Designing an antibody Fv against bacterial ribosomal protein bS6

The site on bS6, a protein of the bacterial small ribosomal subunit, posed a mixed chemical problem. Its strands presented hydrophobic side chains bordered by arginines, lysines and acidic residues, so a binder had to cover a greasy surface without burying unpaired charges. All structures and outcomes here reflect how a prediction model saw the interface, and none was measured in a lab.

Target sequence: MTKRRKKLKNYEVLTVFKASLDADEIDKNLSKIEENVNKFEGKIVKVEKIGRKKLAYDIQKFSDGYFVNQIVALPAEKVKEFRRMLKLNDNILRIMLLDITEKAAV

Starting Fv: VH: QVQLQQSGPGLVKPSQTLSLTCAISGDSILALFPTLNWIRQSPSRGLEWLGRILVIGLPRNDYALSVKSRITINPDTSKNQFSLQLNSVTPEDTAVYYCARILLDIDEFESIWGQGTLVTVSS VL: DIQMTQSPSSLSASVGDRVTITCRASQTVDEFLAWYQQKPGKAPKLLIYAADTLESGVPSRFSGSGSGTDFTLTISSLQPEDFATYYCQQYNGYFTFGQGTKVEIK

The predicted pose of the binder on its target:
């Protein structure tokens, strides 16, 4: 019986990291995210370091955050584990995760 | 608390552009992870999501396939507002138009709507 | 392109009745399903999100259940203020609404 090949979906992941992280710590966190995505048989399609921005209100005593947007290709059945991994990361203040497989035009 | 107030004309002629504005009070348009949406409602189509803008980081727009060739949603962060433009309208675009702020944090959900604006497309 | 189908399209009920409304998605939306109440001339009001989480200030007679493709809104004992139209909305990616269910007084 032929095994069904995994279909990857594209997700937009916007993360806000604690402003206390320096550049090396940001890169370490992004590398860990990539390691887990590869483990889930996905791939990082795009990474955009947006940078530090002032928050409209404090989150966990932080008035600023470091914003990173990523496009991540994952098997749909692995997305729940990916969300959980992101939620358990103490360095991340907030996460937005959207299925963009059929992306609308600007 | 957070309130959305809509403004714009209620009558638009066919082939012209429908334009509406939504003003946000009680919070910044730049609050974390809001999507700023336009939704319309008619007897024949029910509630129909038209599109959204994300204003945090690099602004981007997601539009419904049914209208994406005709729609533009723009922020105005200096006025804490965002707008809808829908080009080349026909009578089928007659509806009540709502703006809505919908928060998409993986753990939370917020859905706050404006009061609605009836827009009639007629000669 | 996720279509949401509500059932029934309308129903008549008496005060005190148990009311059940269903919503079916054309593909999985996981738990990302919201329920709204709409009264004539008013915007939709959020009742439930994440399939089963009651919004603050919403009476406990409202409850939601389901995941994946099949979802249910239940009103355990219908009150006079509950005569309205109810909508489901999926938010797993883009947004799609059900066609609505009108609950009328018998």
């Amino acid at each position: 019986m032929t095994k069904r090949r995994k279909k990857l979906k594209n997700y937009e992941v916007l993360t806000v990291f604690k402003a206390s992280l320096d550049a090396d710590e940001i890169d370490k966190n992004l590398s860990k995210i990539e390691e887990n995505v590869n483990k889930f048989e996905g791939k990082i399609v795009k990474v955009e370091k947006i940078g530090r921005k002032k928050l409209a209100y404090d989150i966990q005593k932080f008035s600023d955050g470091y914003f990173v947007n990523q496009i991540v290709a994952l098997p749909a059945e692995k997305v729940k584990e990916f969300r959980r991994m992101l939620k358990l990361n103490d360095n991340i203040l907030r996460i937005m995760l959207l299925d963009i497989t059929e992306k609308a035009a600007v | 608390q957070v309130q959305l107030q809509q403004s714009g004309p209620g009558l638009v002629k066919p082939s012209q552009t429908l334009s509406l504005t939504c003003a946000i009070s009680g919070d910044s348009i730049l609050a974390l992870f809001p999507t700023l949406n336009w939704i319309r409602q008619s007897p024949s189509r029910g509630l129909e999501w038209l599109g959204r803008i994300l204003v945090i980081g690099l602004p981007r727009n997601d539009y419904a396939l049914s209208v994406k060739s005709r729609i533009t949603i723009n922020p105005d962060t200096s006025k804490n507002q965002f707008s809808l433009q829908l080009n080349s309208v026909t009578p089928e675009d007659t509806a009540v138009y709502y703006c809505a702020r919908i928060l998409l944090d993986i753990d939370e959900f917020e859905s706050i709507w404006g009061q609605g604006t009836l827009v009639t497309v007629s000669s | 392109d996720i279509q949401m189908t509500q059932s029934p399209s309308s129903l008549s009920a008496s005060v005190g009745d148990r009311v059940t409304i269903t919503c079916r998605a054309s593909q999985t939306v996981d738990e990302f399903l919201a329920w709204y109440q709409q009264k004539p001339g008013k915007a939709p009001k959020l009742l439930i999100y994440a399939a089963d989480t009651l919004e603050s200030g919403v009476p406990s007679r409202f409850s939601g259940s389901g995941s994946g493709t099949d979802f249910t809104l239940t009103i355990s004992s219908l009150q006079p203020e509950d005569f309205a139209t109810y909508y489901c909305q999926q938010y797993n990616g883009y947004f799609t609404f059900g066609q609505g269910t009108k609950v009328e007084i018998k």

Numbering is sequential along each chain. Binder residues are marked heavy or light, and unmarked residues belong to the target.

In the starting model, heavy F33 lay against L14, V16, R94, I95 and M96, while heavy I106 made a backbone hydrogen bond with I95. Salt bridges tied the Fv to E12, R83, K87 and R94. Each candidate was compared with the parent sequence, meaning the best design up to that point.

Heavy F33I + heavy R60H + heavy D107V + light G93H ranked worse. The calculation could not place this candidate reliably, so its contacts were unknown. It lacked the central aromatic ring and the charges that had paired with E12 and K87, any of which may have mattered.

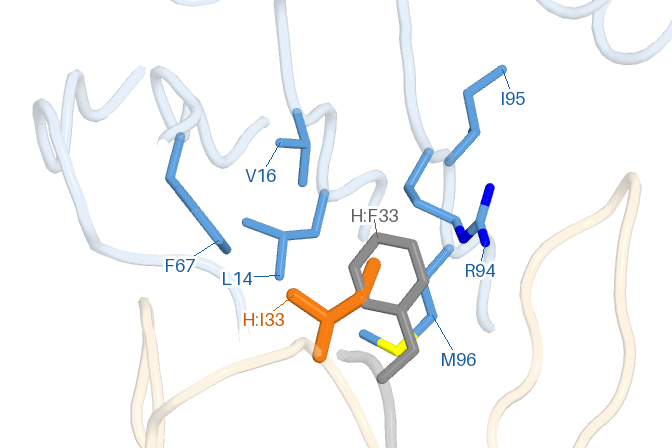
Heavy F33I near L14, V16 and M96, with the old side chain gray, the new one orange and target residues blue. These views use one predicted model apiece and draw its polar contacts as dashes; only those that persist from model to model count as bonds in the text.

Heavy L54F + heavy R60E + heavy N61V + heavy D105Q was disfavored by the calculation, again without a dependable structure. Plausibly, heavy E60 repelled E12 where arginine had attracted it, and neutral heavy Q105 could not replace the salt bridge to R94.

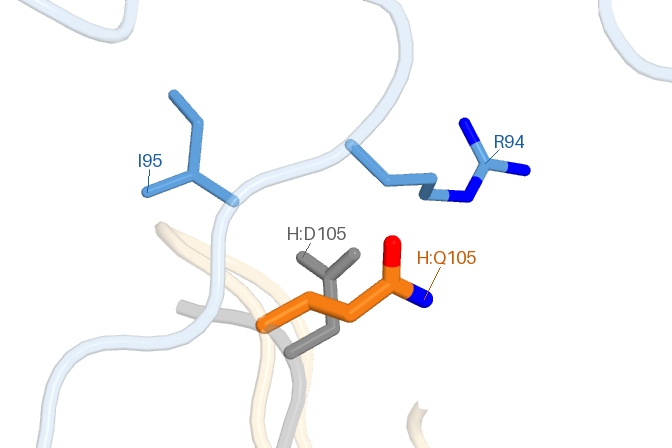
Heavy D105Q beside R94 and I95.

For heavy G57E + heavy L104G + light D30Y + light Y94Q, the predicted effect was negative. The pose was uncertain, leaving the cause open, though the mutations removed the acid paired with R83 and the ring resting on K103.

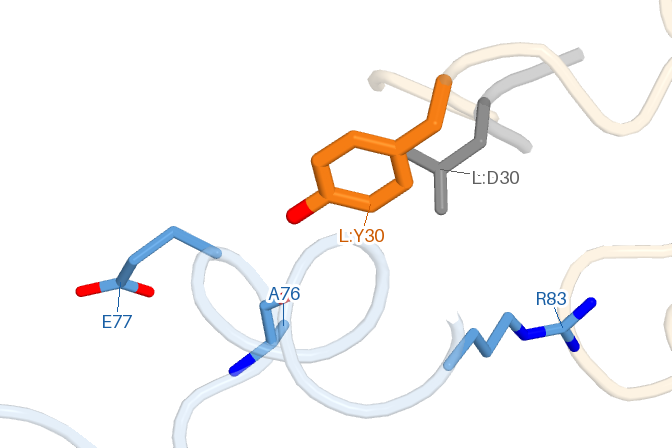
Light D30Y with A76, E77 and R83.

With heavy G57A + heavy D105T + heavy I106K, computed binding went down and no clear arrangement emerged. Heavy I106 had leaned on K87 and I95. Putting lysine there while removing an acidic partner of R94 probably suited this basic patch poorly.

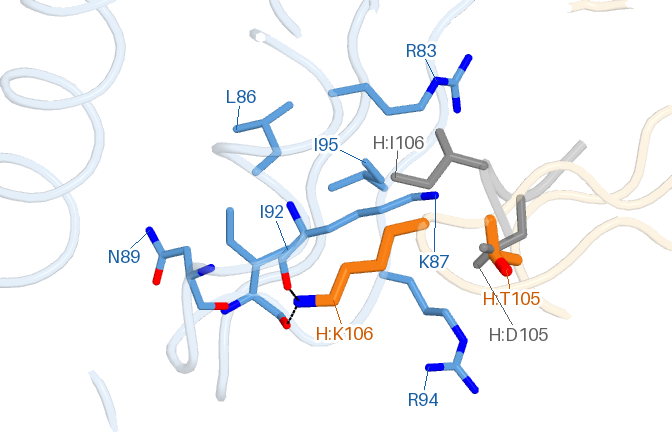
Heavy I106K and heavy D105T among R83, K87, R94 and I95.

Heavy L32K + heavy G57A + heavy N61G + light Y94G was predicted to destabilize the complex. Heavy L32 had touched I59, F67 and R94, an unlikely home for a positive charge, and glycine could not reproduce the tyrosine's packing on K103. No trustworthy pose was available to check either explanation.

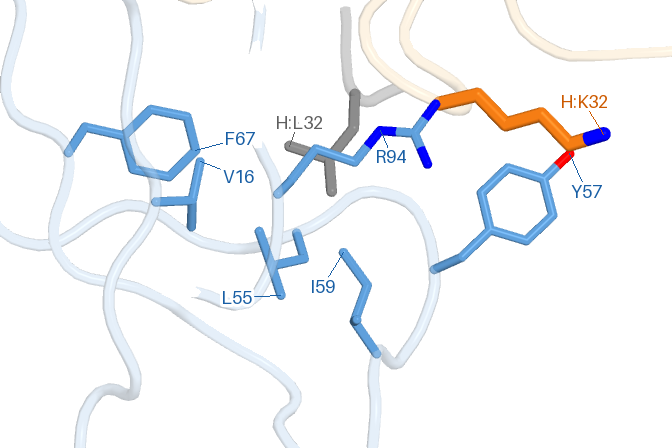
Heavy L32K near I59, F67 and R94.

Heavy R52G + heavy I106V + light N92L + light G93Y ranked worse, with its geometry unresolved. Of the replaced residues, only heavy I106 had made substantial contact, but the others could have helped shape the loops.

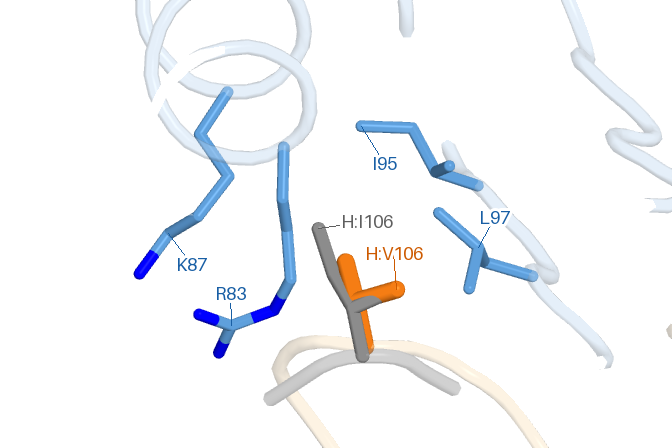
Heavy I106V with R83, K87, I95 and L97.

Light D30F + light N92L was strongly favored and replaced the starting design as the parent sequence. Light F30 gave up the salt bridge to R83 and settled on A76 and V79. Light L92 packed against D99 and formed a backbone hydrogen bond with it, where asparagine had only grazed the target. Heavy L104 also gained packing on M96. Added nonpolar burial and backbone pairing probably helped, although neither mutation was tested alone, and light N92L had already appeared in a disfavored combination.

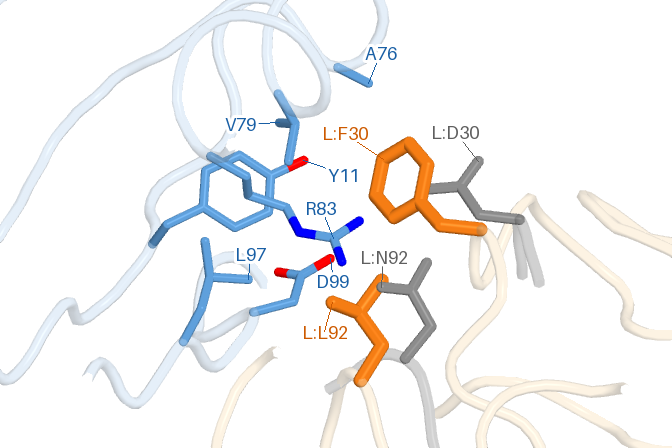
Light D30F and light N92L with A76, V79, R83 and D99.

Heavy L30F + heavy L104T + heavy I106V ranked far worse. Heavy T104 lost the leucine's packing on M96 and L98, while heavy F30 found no lasting partner. Heavy V106 kept the backbone bond to I95 but shifted from K87 to R83, and heavy L32 lost its packing on R94. Thinner hydrophobic cover of the strand was a likely cost.

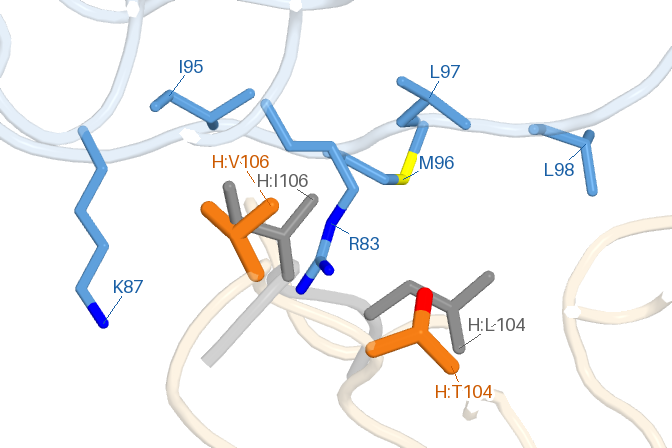
Heavy I106V and heavy L104T with K87, I95, M96 and L98.

The predicted effect of heavy L32N + heavy F33M was negative. Heavy N32 left F67 and R94 to touch L55 and hydrogen bond to the A56 backbone. Heavy M33 kept the phenylalanine's contacts except I95. The new hydrogen bond apparently did not repay the lost packing.

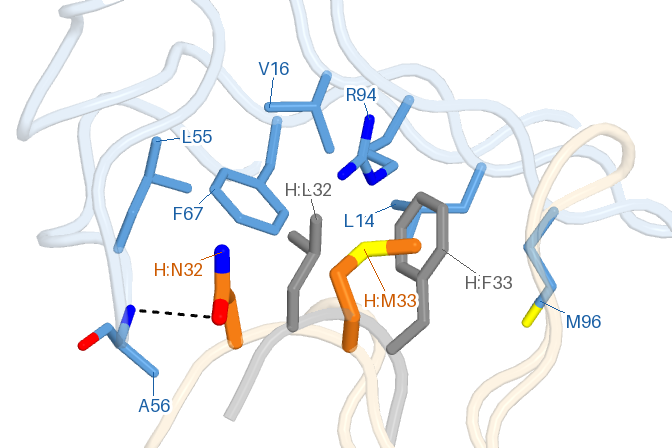
Heavy F33M and heavy L32N near L14, A56, F67 and M96.

Computed binding went down sharply with heavy I56V + heavy L58I + light L92G. This came despite new packing of heavy V56 on F67, heavy I58 on E48 and N69, and heavy L32 on L55. Light G92 retained the backbone bond to D99 but no longer packed against it, suggesting that the leucine's bulk or lower flexibility had mattered.

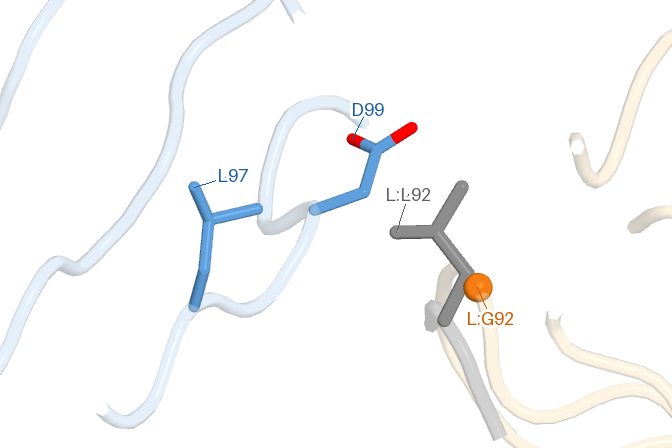
Light L92G beside L97 and D99.

Heavy F33M + heavy L54M + heavy I106L + light F32D was predicted to stabilize the complex and became the parent sequence. Heavy M33 kept most of the ring's contacts, heavy M54 closed onto M96, and heavy L106 added R83 while holding K87 and I95. Light D32 replaced aromatic packing on R83 with a salt bridge, and light E31 switched from R83 to K80. Light D1 also left the like-charged E102. Better charge pairing and closer packing may both have contributed. Since heavy F33M had also been in a disfavored candidate, its own effect remained unclear.

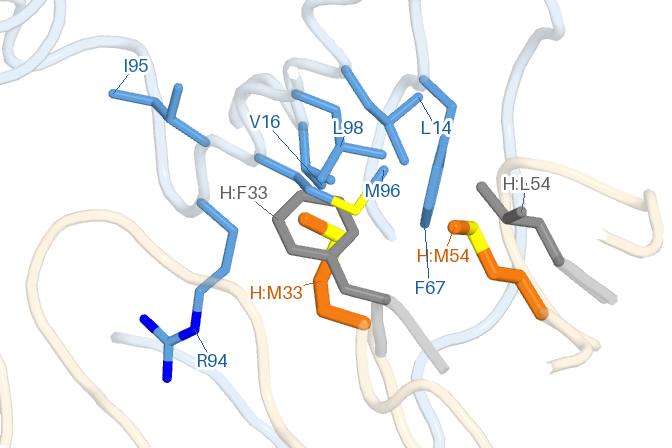
Heavy F33M and heavy L54M with L14, R94, I95 and M96.

Heavy L32S + heavy G57P + heavy E108Y ranked better and was carried forward. Heavy P57 sat against L14, I50 and F67, where glycine had offered almost nothing. Heavy S32 retained only F67, heavy Y108 gave up the salt bridge to R94, and heavy I56 left F67. Meanwhile, heavy M33 reached F67, heavy M54 reached L14 and heavy L104 regained L98. Fuller cover of the hydrophobic face seemed to outweigh the losses.

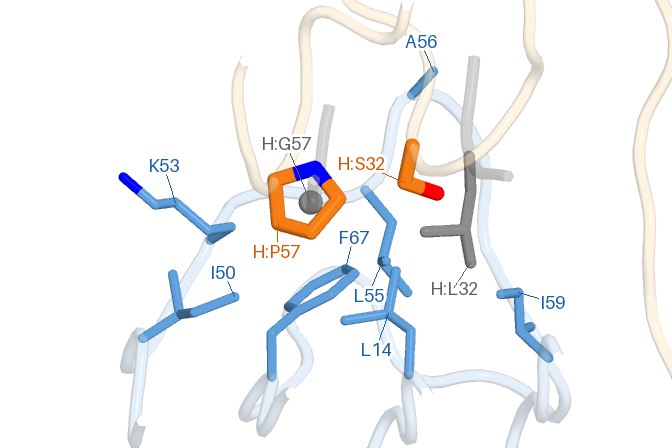
Heavy L32S and heavy G57P near L14, I50, I59 and F67.

Heavy A31S + light T53N left computed binding essentially unchanged and was not kept. Heavy S31 loosened the contact with A56, and light position 53 stayed off the target. Heavy L104 lost L98 at no evident cost.

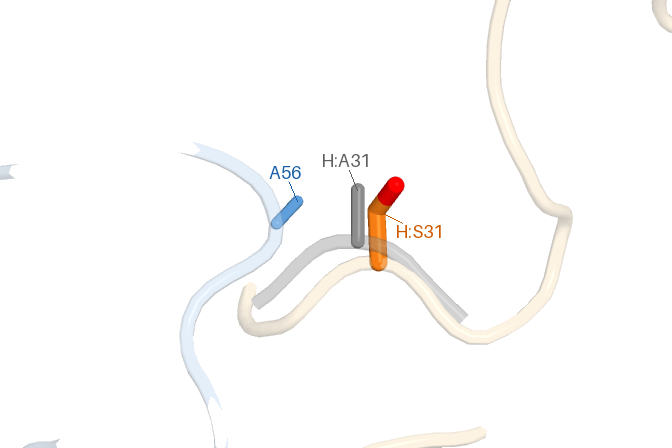
Heavy A31S beside A56.

Heavy I56A + heavy L104I ranked about level with the parent sequence, which was retained. Heavy A56 lost only a glancing contact with K53, and heavy I104 held M96 but not L98. New contacts from heavy M33 to I95, heavy P34 to A56 and light D1 to E102 brought no net gain.

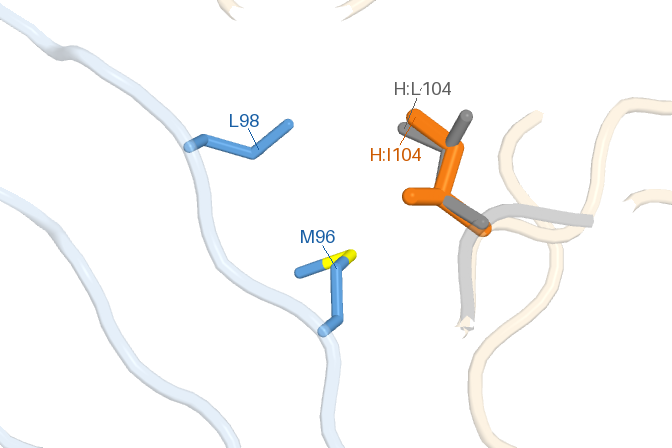
Heavy L104I with M96 and L98.

Heavy S32Q + heavy I56L + heavy L103A was disfavored. Heavy Q32 lost the serine's contact with F67, while the other mutations removed faint contacts with K53 and R94. These modest changes did not clearly explain the result.

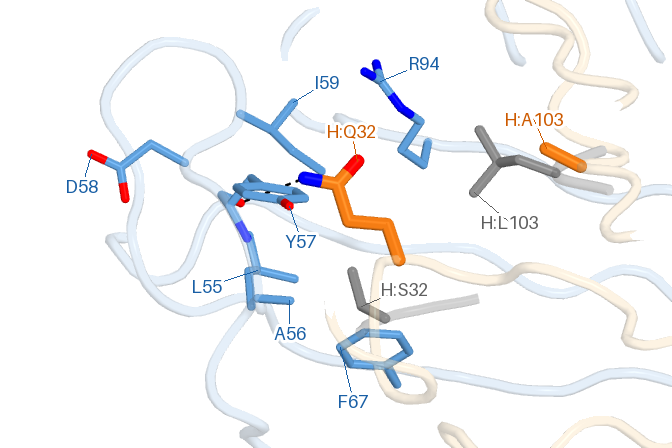
Heavy S32Q and heavy L103A near A56, F67 and R94.

Heavy L103K + light L92F + light G93R had a strongly negative predicted effect. Light F92 packed against Y11 and D99 but lost the backbone bond. Light R93 paired with E102 while approaching the like-charged K9, and heavy K103 merely brushed A56 and Y57. Heavy M54 and heavy L104 also lost L14 and L98, respectively, so the bulkier residues may have unseated the wider interface.

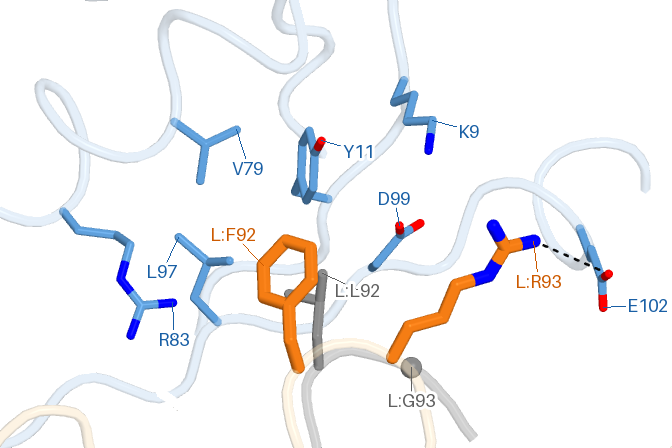
Light L92F and light G93R among K9, Y11, D99 and E102.

The best design overall ranked far better than the start and had a confidently predicted interface. It carried heavy L32S + heavy F33M + heavy L54M + heavy G57P + heavy I106L + heavy E108Y, together with light D30F + light F32D + light N92L.

Final Fv: VH: QVQLQQSGPGLVKPSQTLSLTCAISGDSILASMPTLNWIRQSPSRGLEWLGRIMVIPLPRNDYALSVKSRITINPDTSKNQFSLQLNSVTPEDTAVYYCARILLDLDYFESIWGQGTLVTVSS VL: DIQMTQSPSSLSASVGDRVTITCRASQTVFEDLAWYQQKPGKAPKLLIYAADTLESGVPSRFSGSGSGTDFTLTISSLQPEDFATYYCQQYLGYFTFGQGTKVEIK

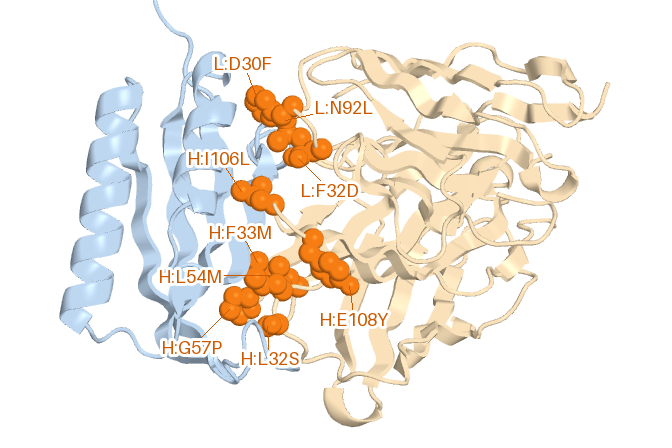
The final complex, with the target pale blue, the binder pale orange and side chains that differ from the start as orange spheres.

Because mutations always came in groups, preferences at single positions remained inferences. The predictions favored nonpolar cover of L14, V16, I50, F67 and M96, supplied by methionines at heavy 33 and 54, proline at heavy 57, and leucine or isoleucine at heavy 104. They also favored backbone hydrogen bonds to I95 and D99, made by leucines at heavy 106 and light 92, with light F30 against V79. Around this core, the preferred charges were complementary: acids at light 31, light 32 and heavy 107 facing K80, R83 and K87, and arginine at heavy 60 facing E12. Some other salt bridges could be given up when packing improved. The things to avoid, judging by the disfavored candidates, were like charges near the target's charged rim, glycine or threonine at heavy 104, valine or lysine at heavy 106, glycine or phenylalanine at light 92, and large side chains at light 93.